# Designing a minibinder for dephospho-CoA kinase

The target is dephospho-CoA kinase from Actinomycetaceae.

Target sequence: MNTLIRSGSSSATLLRAIPAAHPLGPSHVLALSGGIGAGKSTLAHALRGLGAHIVDADVLAREVLSPEHPVYEAVLASFGRDLAGADGVLDRQLLAQRAFSSPEGTALLNSLTHPAIAALAHERLAQAGDGKLAVYDVPLLTKREDAAAFDGVIMVRAPMDVRLERLEKRGVSREEAAVRISRQISDEQRRELASIWVDNSGSEEDLTDLTRSFVARWLSRSGI

Starting binder sequence: MDDILFIFLLLFDLLFNGNSKKPEVIVTYKHGGKTYIFEFKKTKDKDEAYEKVEEAYNFLKKLQ

In silico complex, binder last:
Amino acid sequence: MNTLIRSGSSSATLLRAIPAAHPLGPSHVLALSGGIGAGKSTLAHALRGLGAHIVDADVLAREVLSPEHPVYEAVLASFGRDLAGADGVLDRQLLAQRAFSSPEGTALLNSLTHPAIAALAHERLAQAGDGKLAVYDVPLLTKREDAAAFDGVIMVRAPMDVRLERLEKRGVSREEAAVRISRQISDEQRRELASIWVDNSGSEEDLTDLTRSFVARWLSRSGI
Amino acid sequence: MDDILFIFLLLFDLLFNGNSKKPEVIVTYKHGGKTYIFEFKKTKDKDEAYEKVEEAYNFLKKLQ
């Protein structure tokens, strides 16, 4: 079995076996996550182009805070009813400030929303057509028990020098203190969770070609 | 799920999808008698938004 695929300067490595495609419903239910400067959105776009059903975690987070959702009232009760404007639209920036203000506030918000997001994610992933990939696009996947809910995890990373080049190309300069605090530990944690480890050191075309190749080789029920 | 995951999904939404009239997101975090201030400029680049959120997440995880 070939566990390494290359496309230009990018590569994909199969670190952990992925089960055979399910005979009914989505062929696989996968998580997609990635580190700083990794290009996860490009990989998600490539997956969509191959017919994958993508569910964005941030979209679900916005939806569970809508006035129609029961979590909305729980949030107002816990963080203040003045979060709701005259039109019922929740002030998300004020909510973030109040909840983020302490470990207790952050944990409370998570506990109010987590079951609802998990239920909605499960429902939306199940909506993939028969034989299609269902992919949960999540910015932060850090715990093994969360990763274990999926048939496999696609992790996208890029080297520090490539990330620096991409930041410079965007004309964005940020203070490196936050970068120094976080970066090394994150890659080690992600690799431990990964089934497919994607090194996005190349172009967008390289990543797109790479994605087509590893889907065909490791995630296909039939001869794609 | 991680105790702080939802707040970071919310921060990501604010940075990338940006419904606030302000050009930046500023949050204050109190832990262990210290006050930390996180200041983010909004972006239309989804990967950059993920970078900012992840940097803050990893910083806070080391405090715990």

Every structure and effect described here comes from a computer prediction, not from a measurement.

## Step 1: Phe6Arg + Lys30Ile + Tyr50Trp

The predicted outcome of Phe6Arg + Lys30Ile + Tyr50Trp is a large loss of affinity. The binder can no longer be placed reliably, so only the old contacts are informative. Phe6, on the binder's first helix, fills a mostly hydrophobic target pocket lined by Ala61, Val64, Leu65, Leu109, Asn110, Thr113 and Ile117. Burying a charge there is probably costly. However, binder Lys30 also makes a backbone hydrogen bond with target Ser101, and binder Tyr50 hydrogen-bonds to target Lys40, so the cause is not isolated.

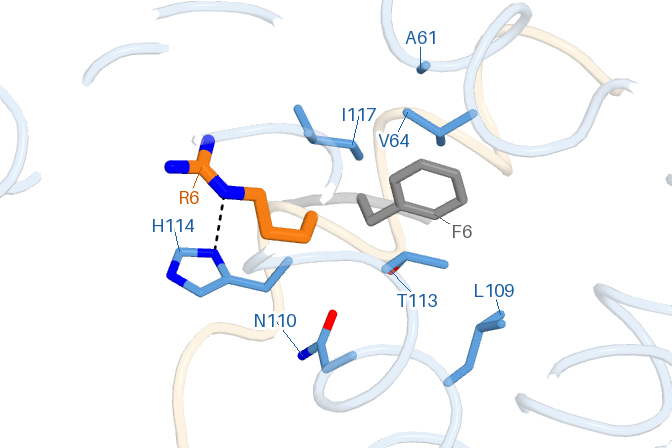
Phe6Arg beside target Ala61, Leu109 and Ile117, with the old side chain gray, the new one orange and target residues blue. In every panel, a dashed line is a polar contact in that particular model; the description keeps to bonds found in a majority of the models.

## Step 2: Lys21Asp

Scoring places Lys21Asp far above the running best. Neither residue at this binder loop position touches the target consistently. Elsewhere, binder Glu55 gains a salt bridge to target Arg180. The charge reversal may act indirectly, but the contacts do not establish how. The mutation is carried forward.

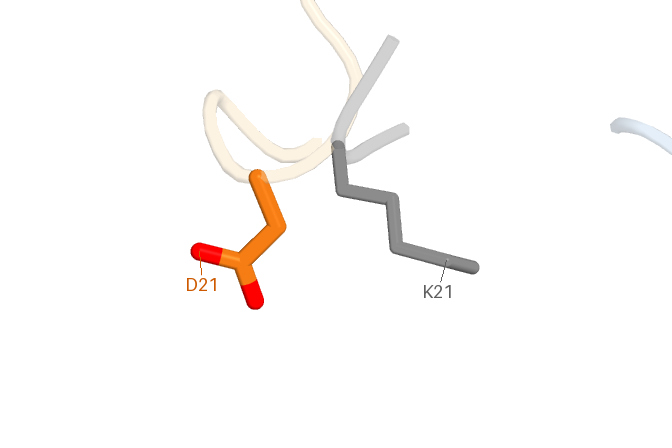
Lys21Asp, with no target residue near enough to draw.

## Step 3: Asp47Gln

Modelling Asp47Gln suggests much poorer binding. In the running best, Asp47 on the binder's second helix forms a salt bridge with target Arg170. With neutral glutamine, no dependable binding arrangement emerges. Since this is the only mutation, the negative charge probably matters here.

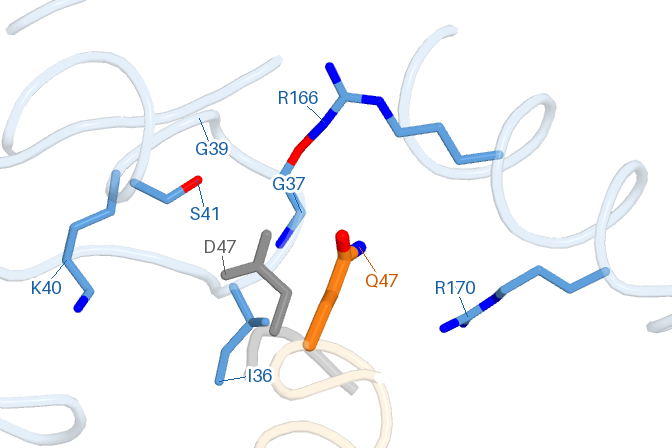
Asp47Gln near target Lys40, Arg166 and Arg170.

## Step 4: Phe6Met + Asp13Glu

For Phe6Met + Asp13Glu, the prediction is a steep fall in affinity. Binder Met6 stays in the pocket but misses target Val64 and Ile117. Binder Glu13, on the same helix, keeps the salt bridge to target Arg62 and adds one to Arg92. A plausible reading is that an extra ion pair cannot repay poorer hydrophobic filling.

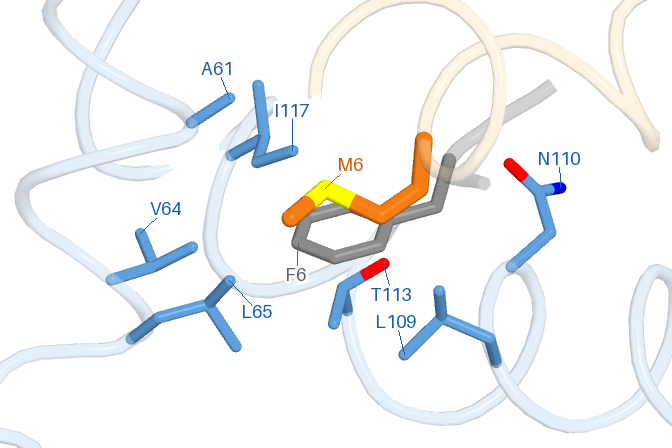
Phe6Met among target Val64, Leu65, Leu109 and Ile117.

## Step 5: Ile7Ser + Phe8Leu

Ile7Ser + Phe8Leu ranks well below the running best in prediction. Ile7, on the binder's first helix, covers target Ala96, Phe100, Thr106 and Leu109, whereas small, polar serine reaches only Thr106. Binder Leu8 still meets target Phe100, as Phe8 does. The uncovered greasy surface at position 7 is the likelier cause, though neither mutation is tested alone.

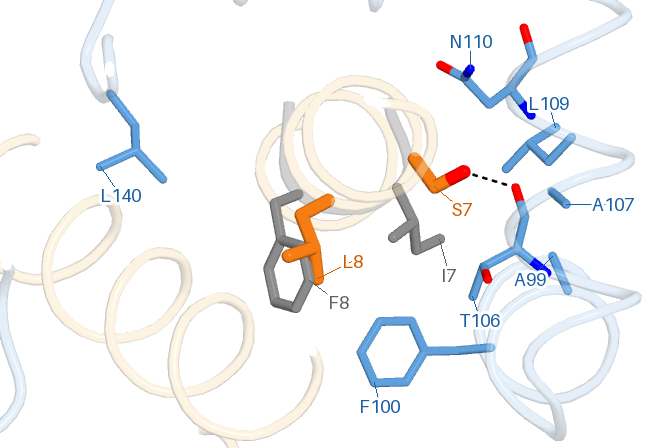
Ile7Ser + Phe8Leu near target Phe100, Thr106 and Leu109.

## Step 6: Met1Thr + Phe6Met

Scoring Met1Thr + Phe6Met points to much weaker binding. The binder's terminal Met1 only grazes the target, while Thr1 touches target His114 and makes a backbone hydrogen bond to Glu145. Binder Met6 again loses target Val64 and Ile117. The same loss with a different companion mutation strengthens the suspicion that flexible methionine replaces the flat ring poorly.

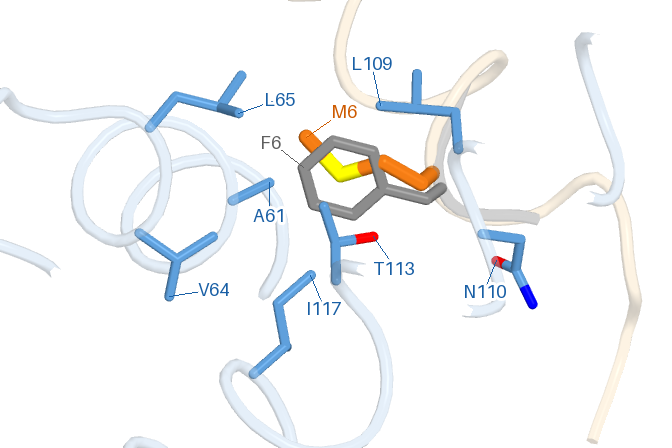
Phe6Met beside target Ala61, Val64 and Ile117.

## Step 7: Asp3Glu + Leu10Thr

Asp3Glu + Leu10Thr brings a large predicted drop in affinity, and the binder's placement becomes uncertain. Binder Asp3 lies in a loop at the fringe of the interface, while Leu10 rests against target Arg92, Leu95 and Ala96. Threonine is shorter, more polar and less suited to a helix, which makes it the stronger suspect.

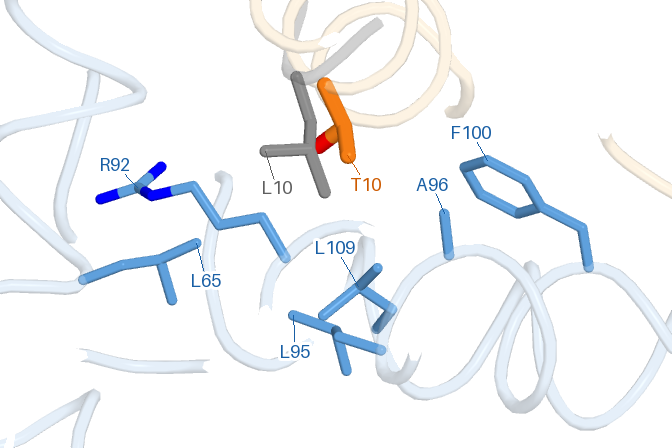
Leu10Thr facing target Arg92, Leu95 and Ala96.

## Step 8: Leu5Val

Leu5Val scores about level with the running best. At the start of the binder's first helix, the shorter valine gives up contact with target Leu140, and a backbone hydrogen bond to target Asn110 appears. Either these changes offset each other or neither matters much. The running best retains Leu5.

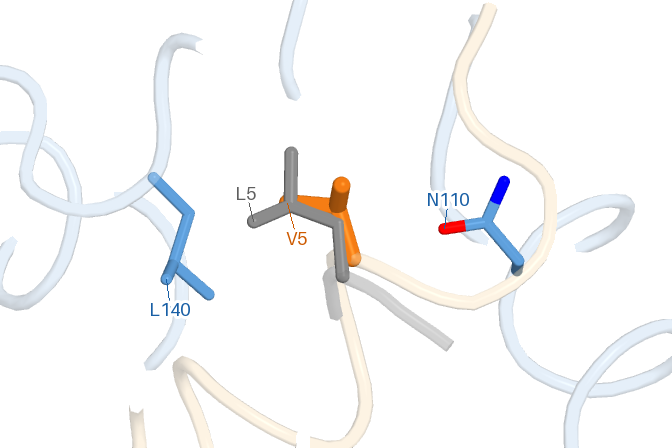
Leu5Val with target Asn110 and Leu140.

## Step 9: Asp13His + Lys62Arg

Modelling Asp13His + Lys62Arg indicates far weaker binding, with no trustworthy complex. Histidine removes the negative charge that pairs binder Asp13 with target Arg62. Binder Lys62, late in the second helix, only brushes target Arg183, and arginine preserves its charge. Loss of the salt bridge is the more plausible explanation.

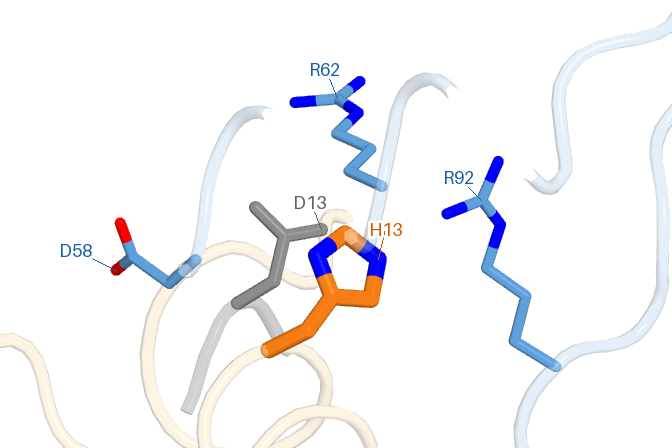
Asp13His near target Asp58, Arg62 and Arg92.

## Step 10: Met1Arg + Phe38Arg + Glu54Asp

The computed outcome of Met1Arg + Phe38Arg + Glu54Asp is a major loss of affinity. Binder position 1 remains peripheral. Phe38, on the binder's second strand, lies against target Phe100, a contact arginine loses. On the binder's second helix, Asp54 keeps target Leu140 and Gln184 but lacks the Glu54 salt bridge to target Arg190, presumably because it is shorter. Either loss could contribute.

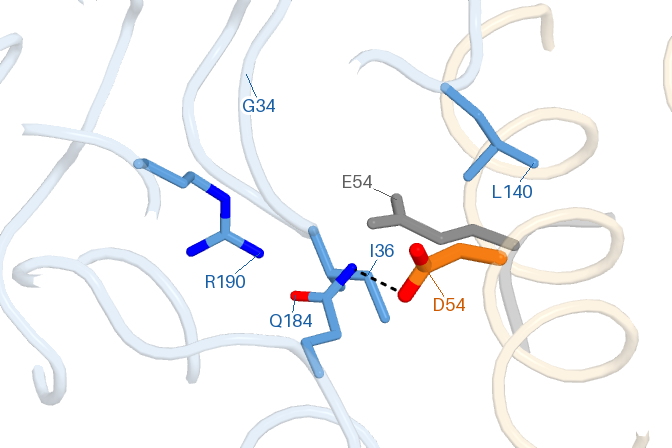
Glu54Asp near target Leu140, Gln184 and Arg190.

## Step 11: Phe12Leu + Lys46Ser + Glu54Asp

Scoring puts Phe12Leu + Lys46Ser + Glu54Asp far below the running best, and the binding position is unresolved. Beforehand, binder Phe12 leans on target Asp58, while binder Lys46 scarcely reaches target Asp56. Shortening Glu54 may again cost the link to target Arg190, but all three side chains shrink, so their effects cannot be separated.

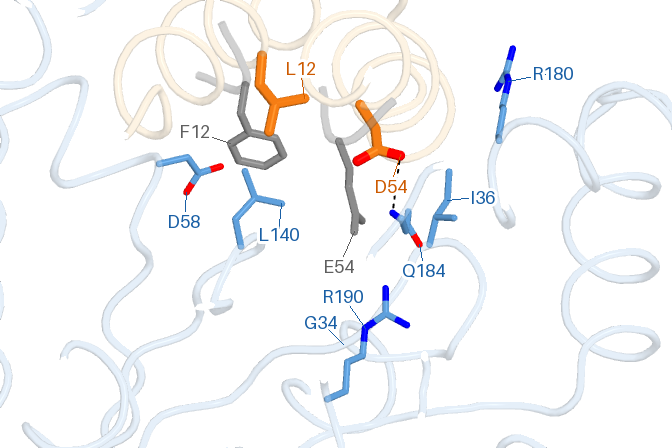
Glu54Asp + Phe12Leu with target Asp58, Gln184 and Arg190.

## Step 12: Phe6Gln

Phe6Gln is predicted to bind much more weakly. Binder Gln6 keeps target Leu109, Asn110 and Thr113, including the backbone hydrogen bond to Asn110, but loses Ala61, Val64, Leu65 and Ile117. This single mutation isolates position 6: the backbone bond appears insufficient without a nonpolar side chain filling the pocket.

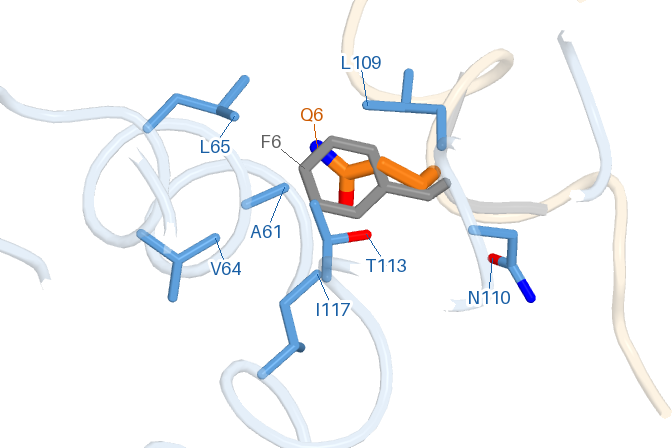
Phe6Gln among target Ala61, Val64, Leu65 and Ile117.

## Step 13: Val27Leu + Lys30Asn

For Val27Leu + Lys30Asn, the predicted outcome is a gain of affinity. Both sit on the binder's first strand. The longer Leu27 keeps target Gln97 and Phe100 and also reaches Ala96. Binder Asn30 retains the backbone pairing with target Ser101 and adds a side-chain hydrogen bond to that residue's backbone. Either may help, even as a few other contacts disappear, including binder Glu55 with target Arg180. Both mutations are carried forward.

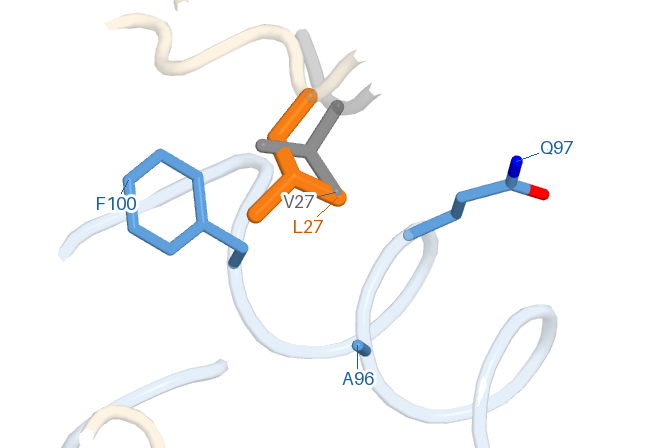
Val27Leu beside target Ala96, Gln97 and Phe100.

## Step 14: Phe6Trp + Tyr29Trp + Asn58Leu

Phe6Trp + Tyr29Trp + Asn58Leu falls far below the running best in prediction. Binder Trp6 touches only target Asn110, His114 and Ile117, suggesting it is too bulky to sit as phenylalanine does. Binder Trp29 preserves the tyrosine's contacts with target Phe100, Ser102 and Pro103, and adds a hydrogen bond. On the binder's second helix, Leu58 loses the asparagine's hydrogen bond to the backbone of target Arg183. Positions 6 and 58 are the likelier causes.

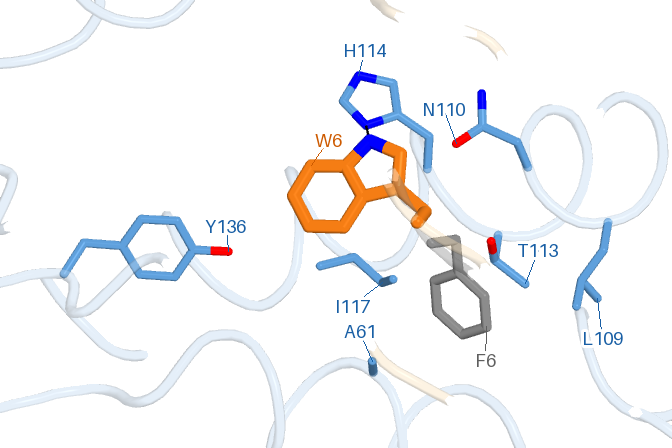
Phe6Trp near target Asn110, His114 and Ile117.

## Step 15: Leu10Phe + Tyr29Asp + Lys46Phe

Scoring Leu10Phe + Tyr29Asp + Lys46Phe suggests much poorer binding, without a reliable complex. In the binder, Phe10 may crowd the space beside target Leu95 and Ala96, Asp29 removes a ring from target Phe100 and Pro103, and Phe46 cannot keep the lysine's current salt bridge to target Asp56. Any of these could be responsible.

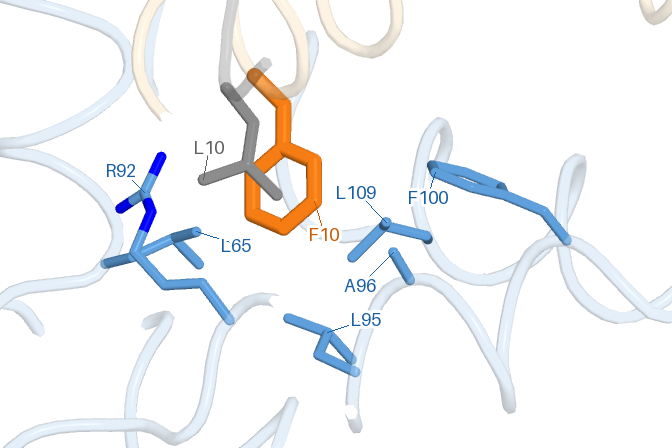
Leu10Phe facing target Arg92, Leu95 and Ala96.

## Step 16: Phe6Ile + Ile7Leu + Leu27Phe

Phe6Ile + Ile7Leu + Leu27Phe gives a large computed loss of affinity. Binder Ile6 loses target Val64, Leu65, Ile117 and the backbone bond to Asn110. Binder Leu7 loses target Ala96 and Leu109, and binder Phe27 keeps only target Phe100. All three mutations stay hydrophobic, so this surface appears to demand the right shape as well.

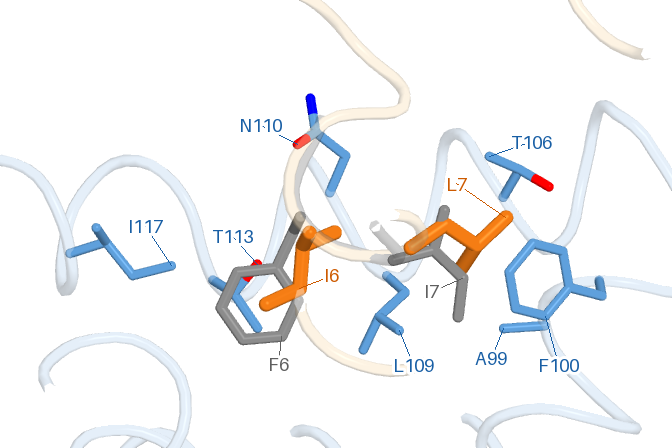
Phe6Ile + Ile7Leu near target Phe100, Leu109 and Ile117.

## Step 17: Asn17Arg + Tyr50Gln + Lys52Gln

Scoring places Asn17Arg + Tyr50Gln + Lys52Gln above the running best. Asn17, on the binder's first helix, hardly meets the target, whereas arginine forms salt bridges with target Asp56 and Asp58. On the second helix, binder Gln50 keeps the tyrosine's hydrogen bonds to the backbones of target Gly34 and Pro139, though it no longer rests on Gly34 or Lys40. Binder Gln52 removes a positive charge near target Arg180. Better charge matching is a reasonable inference, but no single mutation can be credited. All three are kept.

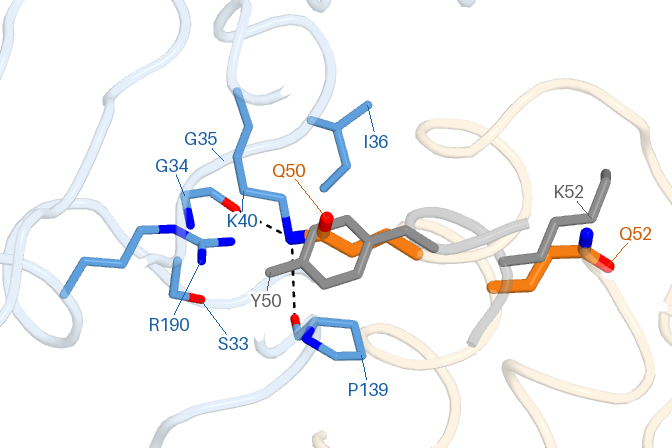
Tyr50Gln + Lys52Gln near target Gly34, Lys40 and Pro139.

## The overall best design

The best design combines Asn17Arg + Lys21Asp + Val27Leu + Lys30Asn + Tyr50Gln + Lys52Gln. It is predicted to bind far better than the start, with a confidently modelled interface.

Final binder sequence: MDDILFIFLLLFDLLFRGNSDKPEVILTYNHGGKTYIFEFKKTKDKDEAQEQVEEAYNFLKKLQ

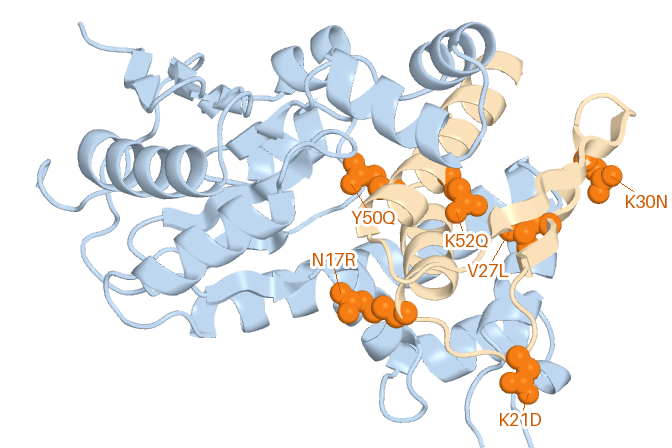
The final complex, with the target pale blue, the binder pale orange and side chains that differ from the start as orange spheres.

## What this target wants

The predictions favor a closely fitted hydrophobic face on the binder's first helix. Phe6 fills the target pocket around Leu65, Leu109 and Ile117, and every design replacing it fares much worse, although only glutamine is tested alone. Binder Ile7 and Leu10 cover the neighboring surface, while Leu27, Tyr29 and Phe38 gather around target Phe100.

Around this core, the predictions favor complementary charges: binder Asp13 for target Arg62, Arg17 for target Asp56 and Asp58, Asp47 for target Arg166 or Arg170, and Glu54 for target Arg190. Binder Asn30, Gln50 and Asn58 supply polar side chains that bond to the target's backbone. Much of this evidence comes from combined mutations. Asp21 is favored on its own, though direct contacts do not explain why.

The predictions argue against putting polar groups into the hydrophobic core, resizing or reshaping its side chains at binder positions 6, 7 and 10, neutralizing Asp13 or Asp47, and shortening Glu54.